The target is thymidine kinase from Archaea: MLVVIVGPMFAGKTTELIRRVERYVIAGRRAIVFKPSLDVRYDASKVAAHNGLKFDAFVIPPDKDGVEIIRKMGAEYDVVAVDEIQFFPVDLADALNQLANGRIVIAAGLNLDFRGEPFETTARAMAFADRVISLSAVCKLCGKPATRTQRLINGVPAPRHSPRILIGGNESYEARCRRHYVIPP

The starting antibody Fv, numbered sequentially along each chain, is: VH: QVQLVQSGAEVKKPGASVKVSCKASGYTFTNYALHWVRQAPGQGLEWMGYIYPIVDFASYHQNFKDRVTMTRDTSISTAYMELSRLRSDDTAVYYCARNLFPGPGRGPLDIWGQGTTVTVSS VL: DIVMSQSPSSLSASVGDRVTITCKSSQSLINPYDGKNKLAWYQQKPGKSPKLLIYWADTLESGVPDRFSGSGSGTDFTLTISSLQPEDFATYYCQQWYDGITFGQGTKLEIK

Co-folded model of the target and the binder:
């Protein structure tokens, strides 16, 4: 069974993923949660604890090797969860679908980038999913349900032609509804 | 102190295999990928692949995929690289090197073994 | 593979000179999700193992003298030695880890 949790930044996707994993752990299932690595010098692999429950957590590279590690390690567990799937190559969606034939698979990720274009890995995973859970955040400007991730550069909406990747640290993100979401040319 | 100590020099004939060992100390062996890099005489550095010991996962460069095997023994904090069907152009110094960043994957290489000279001659 | 092209292939310079070595990749080395350039620089002296100098294009490894610096982004990178010392005679390699690992061909720095 494949469940895919989607929505903008700040929608609570990681919390929902963990909540679902915990229910299976309470039922005595073995679970693992994978998350992408961020090139840090300190050891980041740890057992995660939530509500007093323990399950395996594993930090992996968001590349082809990371996908193969998920296949290999995930096959040893009853429940496999992958957070931040938009960072992985599209092959991850196929791996999640294959693992779901014999186990419970829970994925979370952004469905849209700051331009409102689909993240390919998330979109493909949603197509394979048995359940898609679409979460919303709270619009920063009006408090209504937000389904978009607004990028700001120096406090103003980032242009559509901005690189999907922005370096230099002057960007920020907030959740917005369709009405208040702005993509300048 | 963090160090990688490799096995001694080897002389082999074409068609044989060689297995080089790399013993880690001073850090948690299973938390870091260990890479293998070779250098032919007078040549540059050539990446061969890595092993991530905690999961017994290896990833090989395409040029070596059919001839190299990377393994480990976590009980003695030792990694191994075996290269089969040796040719004269496999004559090189073979290095193991630790990935700077913990976890599986690739990165800069902060700690290097002393190198193992492998000579392949008829 | 991502191709890493270094230039020059060899260089002669005097003690005290400012030296620059360039490295160009066949594609951008910026990781889209952390904004970091996946590029490192190494020094190798004859008969010795390589030594990490710089990672993330511009971050100096611990214990490396501050006369070494890195700059550049995307596809074009530079290693600079601000005041060349006799012990800096070596071969220098750039390395990417964006996709697989590849090294540049090396730049041999000769003193005098």
């Amino acid at each position: 069974m494949l469940v895919v949790i989607v929505g903008p930044m700040f929608a609570g996707k990681t919390t929902e993923l963990i909540r679902r994993v915990e229910r299976y752990v309470i039922a005595g299932r073995r679970a693992i949660v994978f998350k992408p690595s961020l090139d840090v010098r300190y050891d980041a692999s740890k057992v995660a604890a939530h509500n007093g429950l323990k399950f395996d957590a594993f930090v992996i590279p968001p590349d082809k090797d990371g996908v193969e590690i998920i296949r290999k390690m995930g096959a040893e567990y009853d429940v496999v969860a992958v957070d931040e799937i938009q960072f992985f190559p599209v092959d991850l969606a196929d791996a999640l679908n294959q693992l779901a034939n014999g186990r419970i698979v829970i994925a979370a990720g952004l469905n849209l980038d700051f331009r409102g274009e689909p993240f390919e890995t998330t979109a493909r995973a949603m197509a394979f999913a048995d359940r898609v859970i679409s979460l919303s955040a709270v619009c920063k400007l009006c408090g209504k349900p937000a389904t978009r991730t607004q990028r700001l550069i120096n406090g103003v909406p980032a242009p559509r032609h901005s690189p999907r990747i922005l370096i230099g640290g002057n960007e920020s993100y907030e959740a917005r509804c369709r009405r208040h979401y702005v993509i300048p040319p | 102190q963090v160090q990688l100590v490799q096995s001694g020099a080897e002389v082999k004939k074409p068609g044989a295999s060689v297995k080089v060992s790399c013993k880690a100390s001073g850090y948690t062996f299973t938390n870091y990928a260990l890479h293998w890099v070779r250098q032919a005489p007078g040549q540059g550095l050539e990446w061969m692949g890595y092993i991530y010991p905690i999961v017994d996962f290896a990833s090989y460069h395409q040029n070596f995929k059919d001839r190299v095997t990377m393994t480990r023994d976590t009980s003695i904090s030792t990694a191994y690289m075996e290269l089969s069907r040796l040719r004269s152009d496999d004559t090189a110094v073979y290095y193991c090197a630790r990935n700077l960043f913990p976890g599986p994957g690739r990165g800069p290489l902060d700690i290097w073994g002393q190198g193992t000279t492998v000579t392949v001659s008829s | 593979d991502i191709v890493m092209s270094q230039s020059p292939s060899s260089l002669s310079a005097s003690v005290g000179d400012r030296v620059t070595i360039t490295c160009k990749s066949s594609q951008s080395l910026i990781n889209p999700y952390d904004g970091k350039n996946k590029l490192a620089w190494y020094q190798q002296k004859p008969g010795k193992s390589p030594k990490l100098l710089i990672y993330w294009a511009d971050t100096l490894e611990s214990g490396v003298p501050d006369r070494f610096s890195g700059s550049g982004s995307g596809t074009d990178f530079t290693l600079t030695i601000s005041s060349l010392q006799p012990e800096d005679f070596a071969t220098y390699y750039c390395q990417q880890w964006y996709d697989g690992i590849t090294f540049g061909q090396g730049t041999k720095l000769e003193i005098k």

All structures and binding outcomes described here are computational estimates, and none has been measured.

The first step makes two heavy-chain mutations, Y to F at position 50 and F to D at position 57. Y50 hydrogen-bonds to target D65, and F57 lies against target D65, E68 and I69. Predicted affinity falls sharply, and the starting design remains the template. No reliable complex emerges. Losing the hydroxyl and placing a carboxylate beside two acidic residues could both contribute.

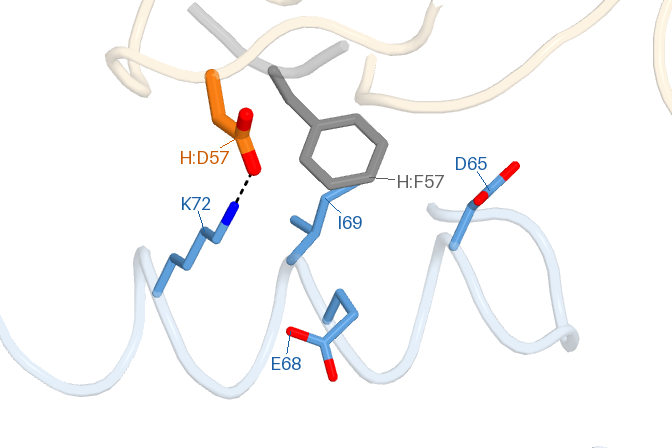
Heavy-chain F to D at position 57, with the old side chain gray, the new one orange, and target D65, E68, I69 and K72 blue. Dashes in these pictures mark polar contacts in a single prediction; the text goes by what most predictions agree on, which may be fewer bonds.

Next, the heavy chain takes D to P at position 56 and S to T at position 59. D56 makes a backbone hydrogen bond to target K72, while S59 hydrogen-bonds to target D65. The variant ranks far worse and is set aside. Its placement is uncertain, but proline may distort the loop, or threonine's extra methyl group may crowd its neighbors.

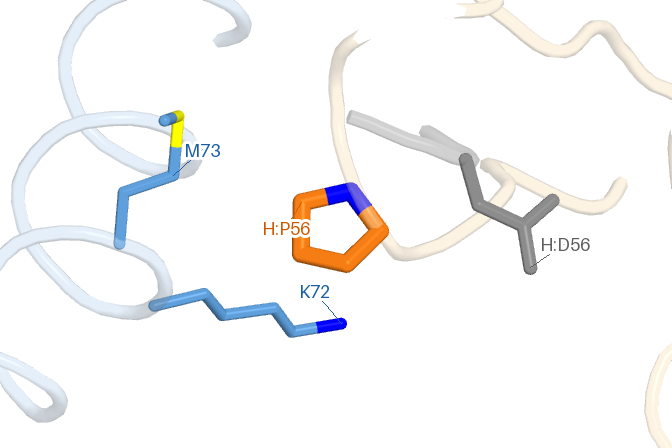
Heavy-chain D to P at position 56, near target K72 and M73.

The third step combines heavy-chain G to Y at position 103 with light-chain D to N at position 34 and G to Y at position 100. Neither glycine has a steady target contact, and light-chain D34 sits near the like-charged target D39. Predicted binding is improved, and this becomes the template. Heavy-chain Y103 now rests on target S37 and V59. Light-chain N34 grazes target L38 and I167, light-chain Y100 finds no steady partner, and light-chain K38 loses its salt bridge to target D39. Added packing and relief of repulsion are plausible causes, though their shares cannot be separated.

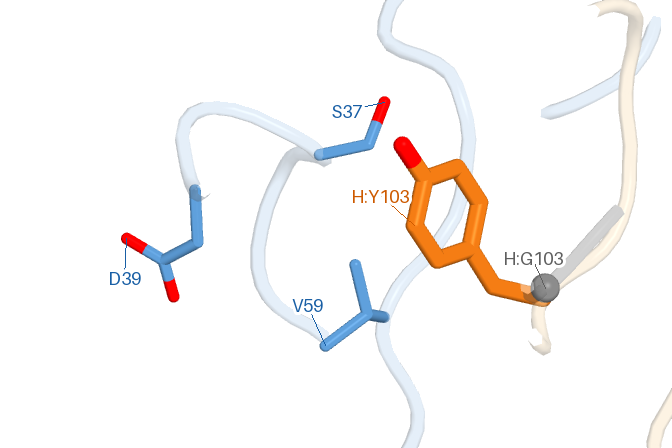
Heavy-chain G to Y at position 103, with target S37, D39 and V59.

Heavy-chain Y to V at position 52 is then paired with light-chain K to R at position 38. The tyrosine only brushes target F58, and the lysine has no steady contact. The pair ranks better and is carried forward. Heavy-chain V52 lightly touches target I69, while light-chain R38 forms a salt bridge with target D39. Light-chain N31 also gains a hydrogen bond to that aspartate, and light-chain Y100 settles against target K64, although heavy-chain S59 loses its bond to target D65. Arginine's broad charged group may reach the carboxylate more easily than lysine's amine, but the valine could matter too.

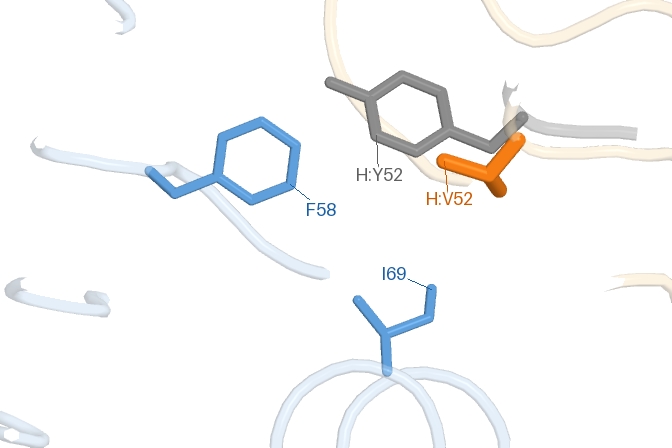
Heavy-chain Y to V at position 52, beside target F58 and I69.

The fifth step makes three heavy-chain mutations: N to K at position 31, Y to G at position 103 and P to K at position 104. N31 grazes target K46, Y103 covers target S37, A44 and V59, and P104 sits against target F58. Together they are expected to hurt badly, so the template stands. With no dependable complex to inspect, the suspects are lost packing, a looser CDR-H3 loop and added positive charge near target K46.

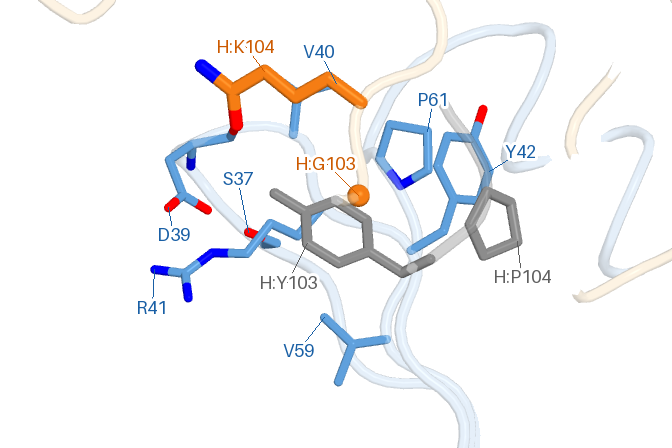
Heavy-chain Y to G at position 103 and P to K at position 104, with target S37, D39, Y42, V59 and P61.

Heavy-chain P to L at position 104 and R to Y at position 106 come next, with light-chain G to Y at position 35. The proline contacts target F58, the arginine forms salt bridges with target D63 and D65, and the glycine skims target I167. Predicted binding is greatly reduced, and none is kept. Heavy-chain L104 lies against target S37 and D39, heavy-chain Y106 hardly reaches target D63, and light-chain Y35 meets target P163. These contacts probably cannot replace the salt bridges and the proline's packing.

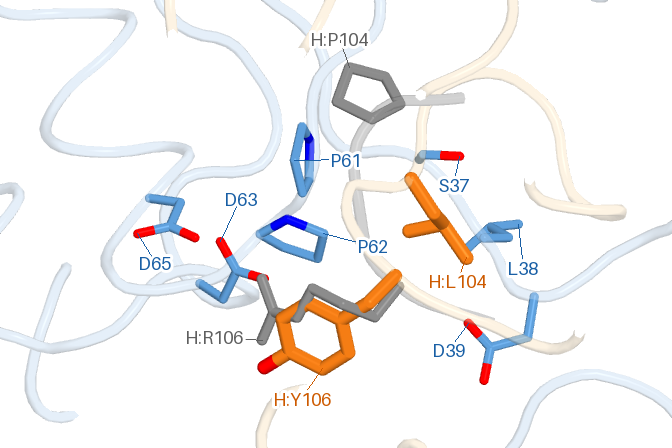
Heavy-chain P to L at position 104 and R to Y at position 106, near target S37, D39, D63 and D65, with the old binder overlaid on the new pose.

The seventh step joins heavy-chain T to D at position 30 with light-chain N to W at position 31. The threonine brushes target K46, and the asparagine hydrogen-bonds to target D39. Predicted binding is essentially unchanged, and the template is retained. Heavy-chain D30 has no steady contact, while light-chain W31 spreads over target L38, D39 and P62. The extra packing may roughly offset the lost hydrogen bond.

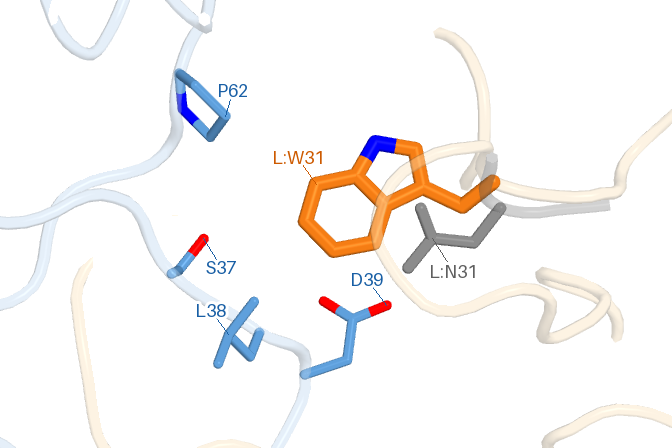
Light-chain N to W at position 31, with target S37, L38, D39 and P62.

The eighth step introduces heavy-chain P to K at positions 102 and 104, plus light-chain Y to G at position 100. The prolines touch target A44 and F58 respectively, while the tyrosine lies along target K64 and D65 and hydrogen-bonds to the latter. This variant ranks far worse and is dropped. It has no trustworthy binding arrangement, perhaps because flexible, charged residues replace the loop's rigid prolines just as the tyrosine's contacts are removed.

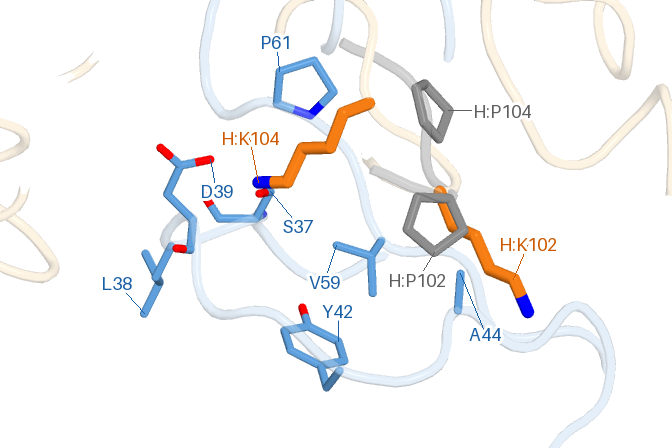
Heavy-chain P to K at positions 102 and 104, overlaid on the template's pose near target S37, D39, Y42, A44 and V59.

Heavy-chain Y to K at position 50 is tried with light-chain R to N at position 38. The tyrosine hydrogen-bonds to target D65, and the arginine pairs with target D39. Predicted affinity falls steeply, leaving the template in place. Heavy-chain K50 makes a salt bridge with target D65, but heavy-chain R106 loses its own bridge there, and light-chain N38 has no steady contact. The new charge pair seems to displace an existing one, while target D39 loses its positive partner.

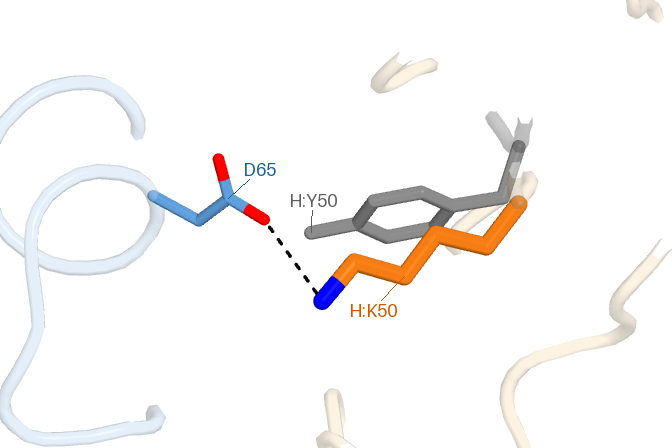
Heavy-chain Y to K at position 50, beside target D65.

The tenth step makes heavy-chain I to W at position 54 and F to D at position 57. I54 nestles among target K46, F58 and M73, and F57 covers target D65, E68 and I69. The pair is expected to hurt severely and is discarded. The binder cannot be placed with confidence. Tryptophan may be too bulky, and aspartate again faces an acidic stretch of helix.

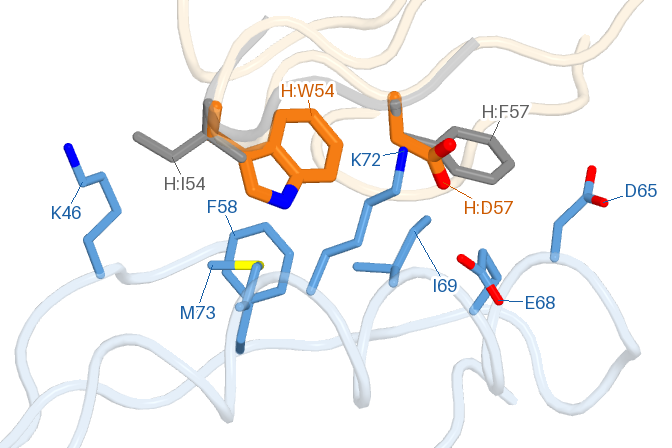
Heavy-chain I to W at position 54 and F to D at position 57, overlaid on the template's pose near target K46, F58, D65, E68, I69 and M73.

Another heavy-chain pair follows, F to N at position 57 and L to Q at position 100. F57 lies on the target helix around I69, and L100 leans on target R41. Predicted binding is much reduced, and neither mutation is adopted. Again no reliable complex forms. Since asparagine is neutral, loss of the aromatic ring could explain all the position 57 results better than repulsion alone, although a second mutation is always present.

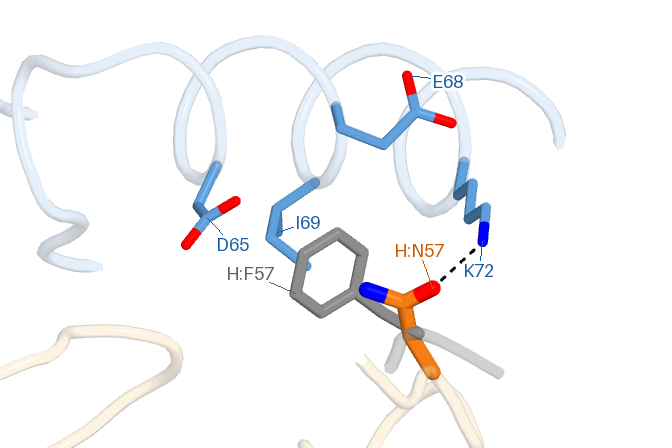
Heavy-chain F to N at position 57, with target D65, E68, I69 and K72.

The twelfth step is a single heavy-chain mutation, P to I at position 104, where proline contacts target F58. It ranks far worse, so proline stays. I104 instead meets target S37, I60 and P61, while heavy-chain Y103 leaves target S37 and V59 for F58. The branched side chain appears to rearrange how the loop sits.

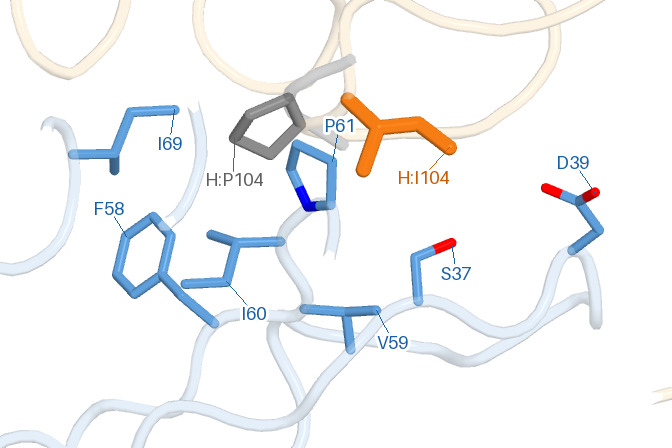
Heavy-chain P to I at position 104, among target S37, F58, V59, I60 and P61.

Three light-chain mutations then restore starting residues: N to D at position 34, R to K at position 38 and Y to G at position 100. N34 grazes target L38, D39 and I167, R38 pairs with target D39, and Y100 engages target K64 and D65. Predicted affinity falls a long way, and the template holds. Light-chain K38 keeps the salt bridge, but D34 brings negative charge back beside target D39, and G100 makes no steady contact. Repulsion and the missing tyrosine are likely contributors, though neither is tested alone.

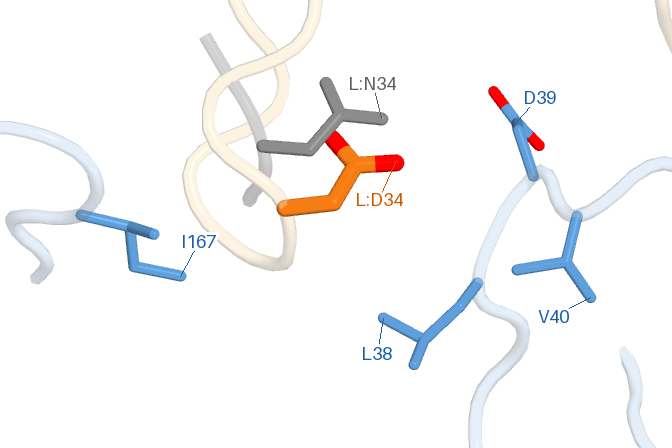
Light-chain N to D at position 34, near target L38, D39, V40 and I167.

The fourteenth step tests heavy-chain P to M at position 104, replacing the ring against target F58 with a flexible side chain. The mutation is expected to hurt greatly and is not kept. M104 contacts target S37 and D39, and heavy-chain Y103 loses its hold on target S37. Hydrophobic character alone apparently cannot substitute for proline's shape.

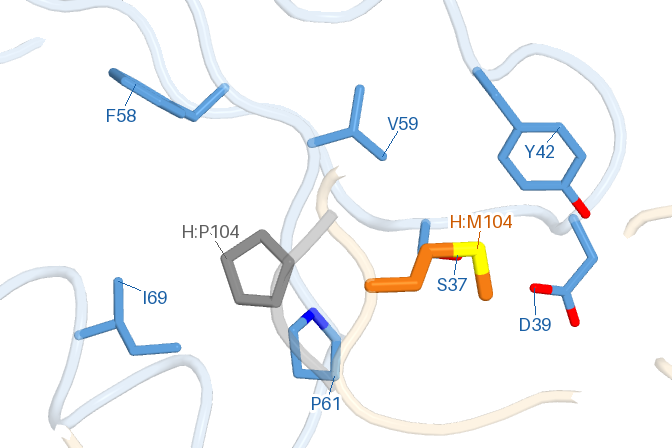
Heavy-chain P to M at position 104, with target S37, D39, F58 and V59.

Heavy-chain P to S at position 104 exchanges the same partner of target F58 for a small polar residue. The variant ranks far worse and is left behind. S104 hydrogen-bonds to target D39, but heavy-chain Y103 again loses target S37, and heavy-chain D56 loses its backbone bond to target K72. Because small and large replacements both do poorly, the likeliest common cause is loss of proline's backbone constraint and its fit against target F58.

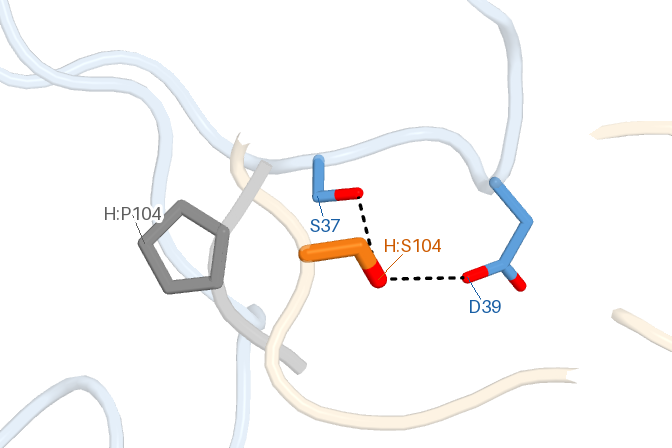
Heavy-chain P to S at position 104, near target S37 and D39, with the old binder overlaid on the new pose.

The sixteenth step makes light-chain N to S at position 31, where asparagine hydrogen-bonds to target D39. Predicted affinity rises, and the mutation enters the template. S31 preserves that bond, and light-chain Y33 now also rests on target D39, while heavy-chain L100 and light-chain Y55 lose their contacts with target R41. The shorter side chain may let CDR-L1 close more snugly around the aspartate.

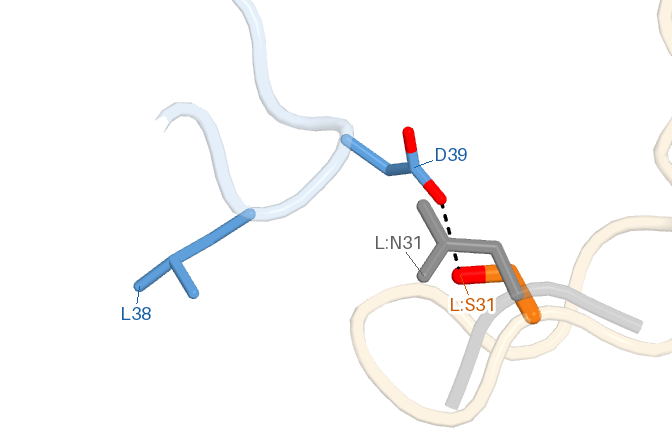
Light-chain N to S at position 31, beside target L38 and D39.

This template is the best design overall, ranking far better than the start with a confidently predicted interface. It carries heavy-chain V52 and Y103 and light-chain S31, N34, R38 and Y100.

Its sequence is: VH: QVQLVQSGAEVKKPGASVKVSCKASGYTFTNYALHWVRQAPGQGLEWMGYIVPIVDFASYHQNFKDRVTMTRDTSISTAYMELSRLRSDDTAVYYCARNLFPYPGRGPLDIWGQGTTVTVSS VL: DIVMSQSPSSLSASVGDRVTITCKSSQSLISPYNGKNRLAWYQQKPGKSPKLLIYWADTLESGVPDRFSGSGSGTDFTLTISSLQPEDFATYYCQQWYDYITFGQGTKLEIK

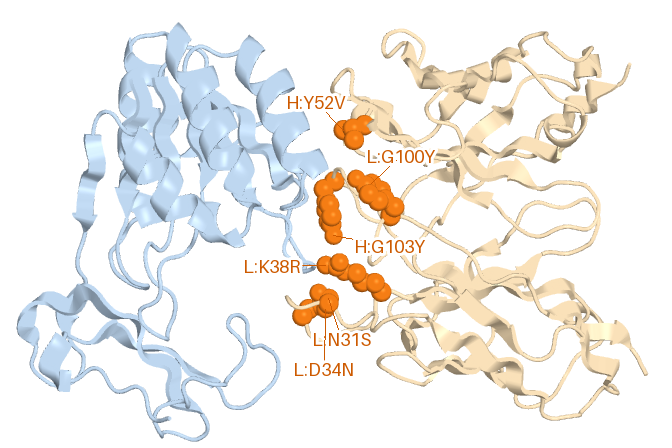
The whole final complex, with the target pale blue, the binder pale orange, and side chains that differ from the start as orange spheres.

The predictions favor a binder that meets this target's acidic residues with positive charges and hydrogen-bond donors. Around target D39, that means arginine at light-chain position 38, a small donor at 31 and a neutral amide at 34, with light-chain Y33 and W56 packed alongside. Target D63 and D65 pair with heavy-chain R106, and target D65 also accepts hydrogen bonds from heavy-chain Y50 and light-chain Y100.

On the more hydrophobic surface, the predictions favor aliphatic heavy-chain I54 and V55 near target M73, aromatic heavy-chain F57 on the helix at target I69, and heavy-chain Y103 across target S37, Y42 and V59. Most of these preferences are inferred from contacts and combined mutations. Only light-chain S31 and heavy-chain P104, against target F58, are supported by single mutations. The predictions argue against replacing that proline, placing acidic side chains near target D39 or D65, and giving up established salt bridges or aromatic packing for new contacts.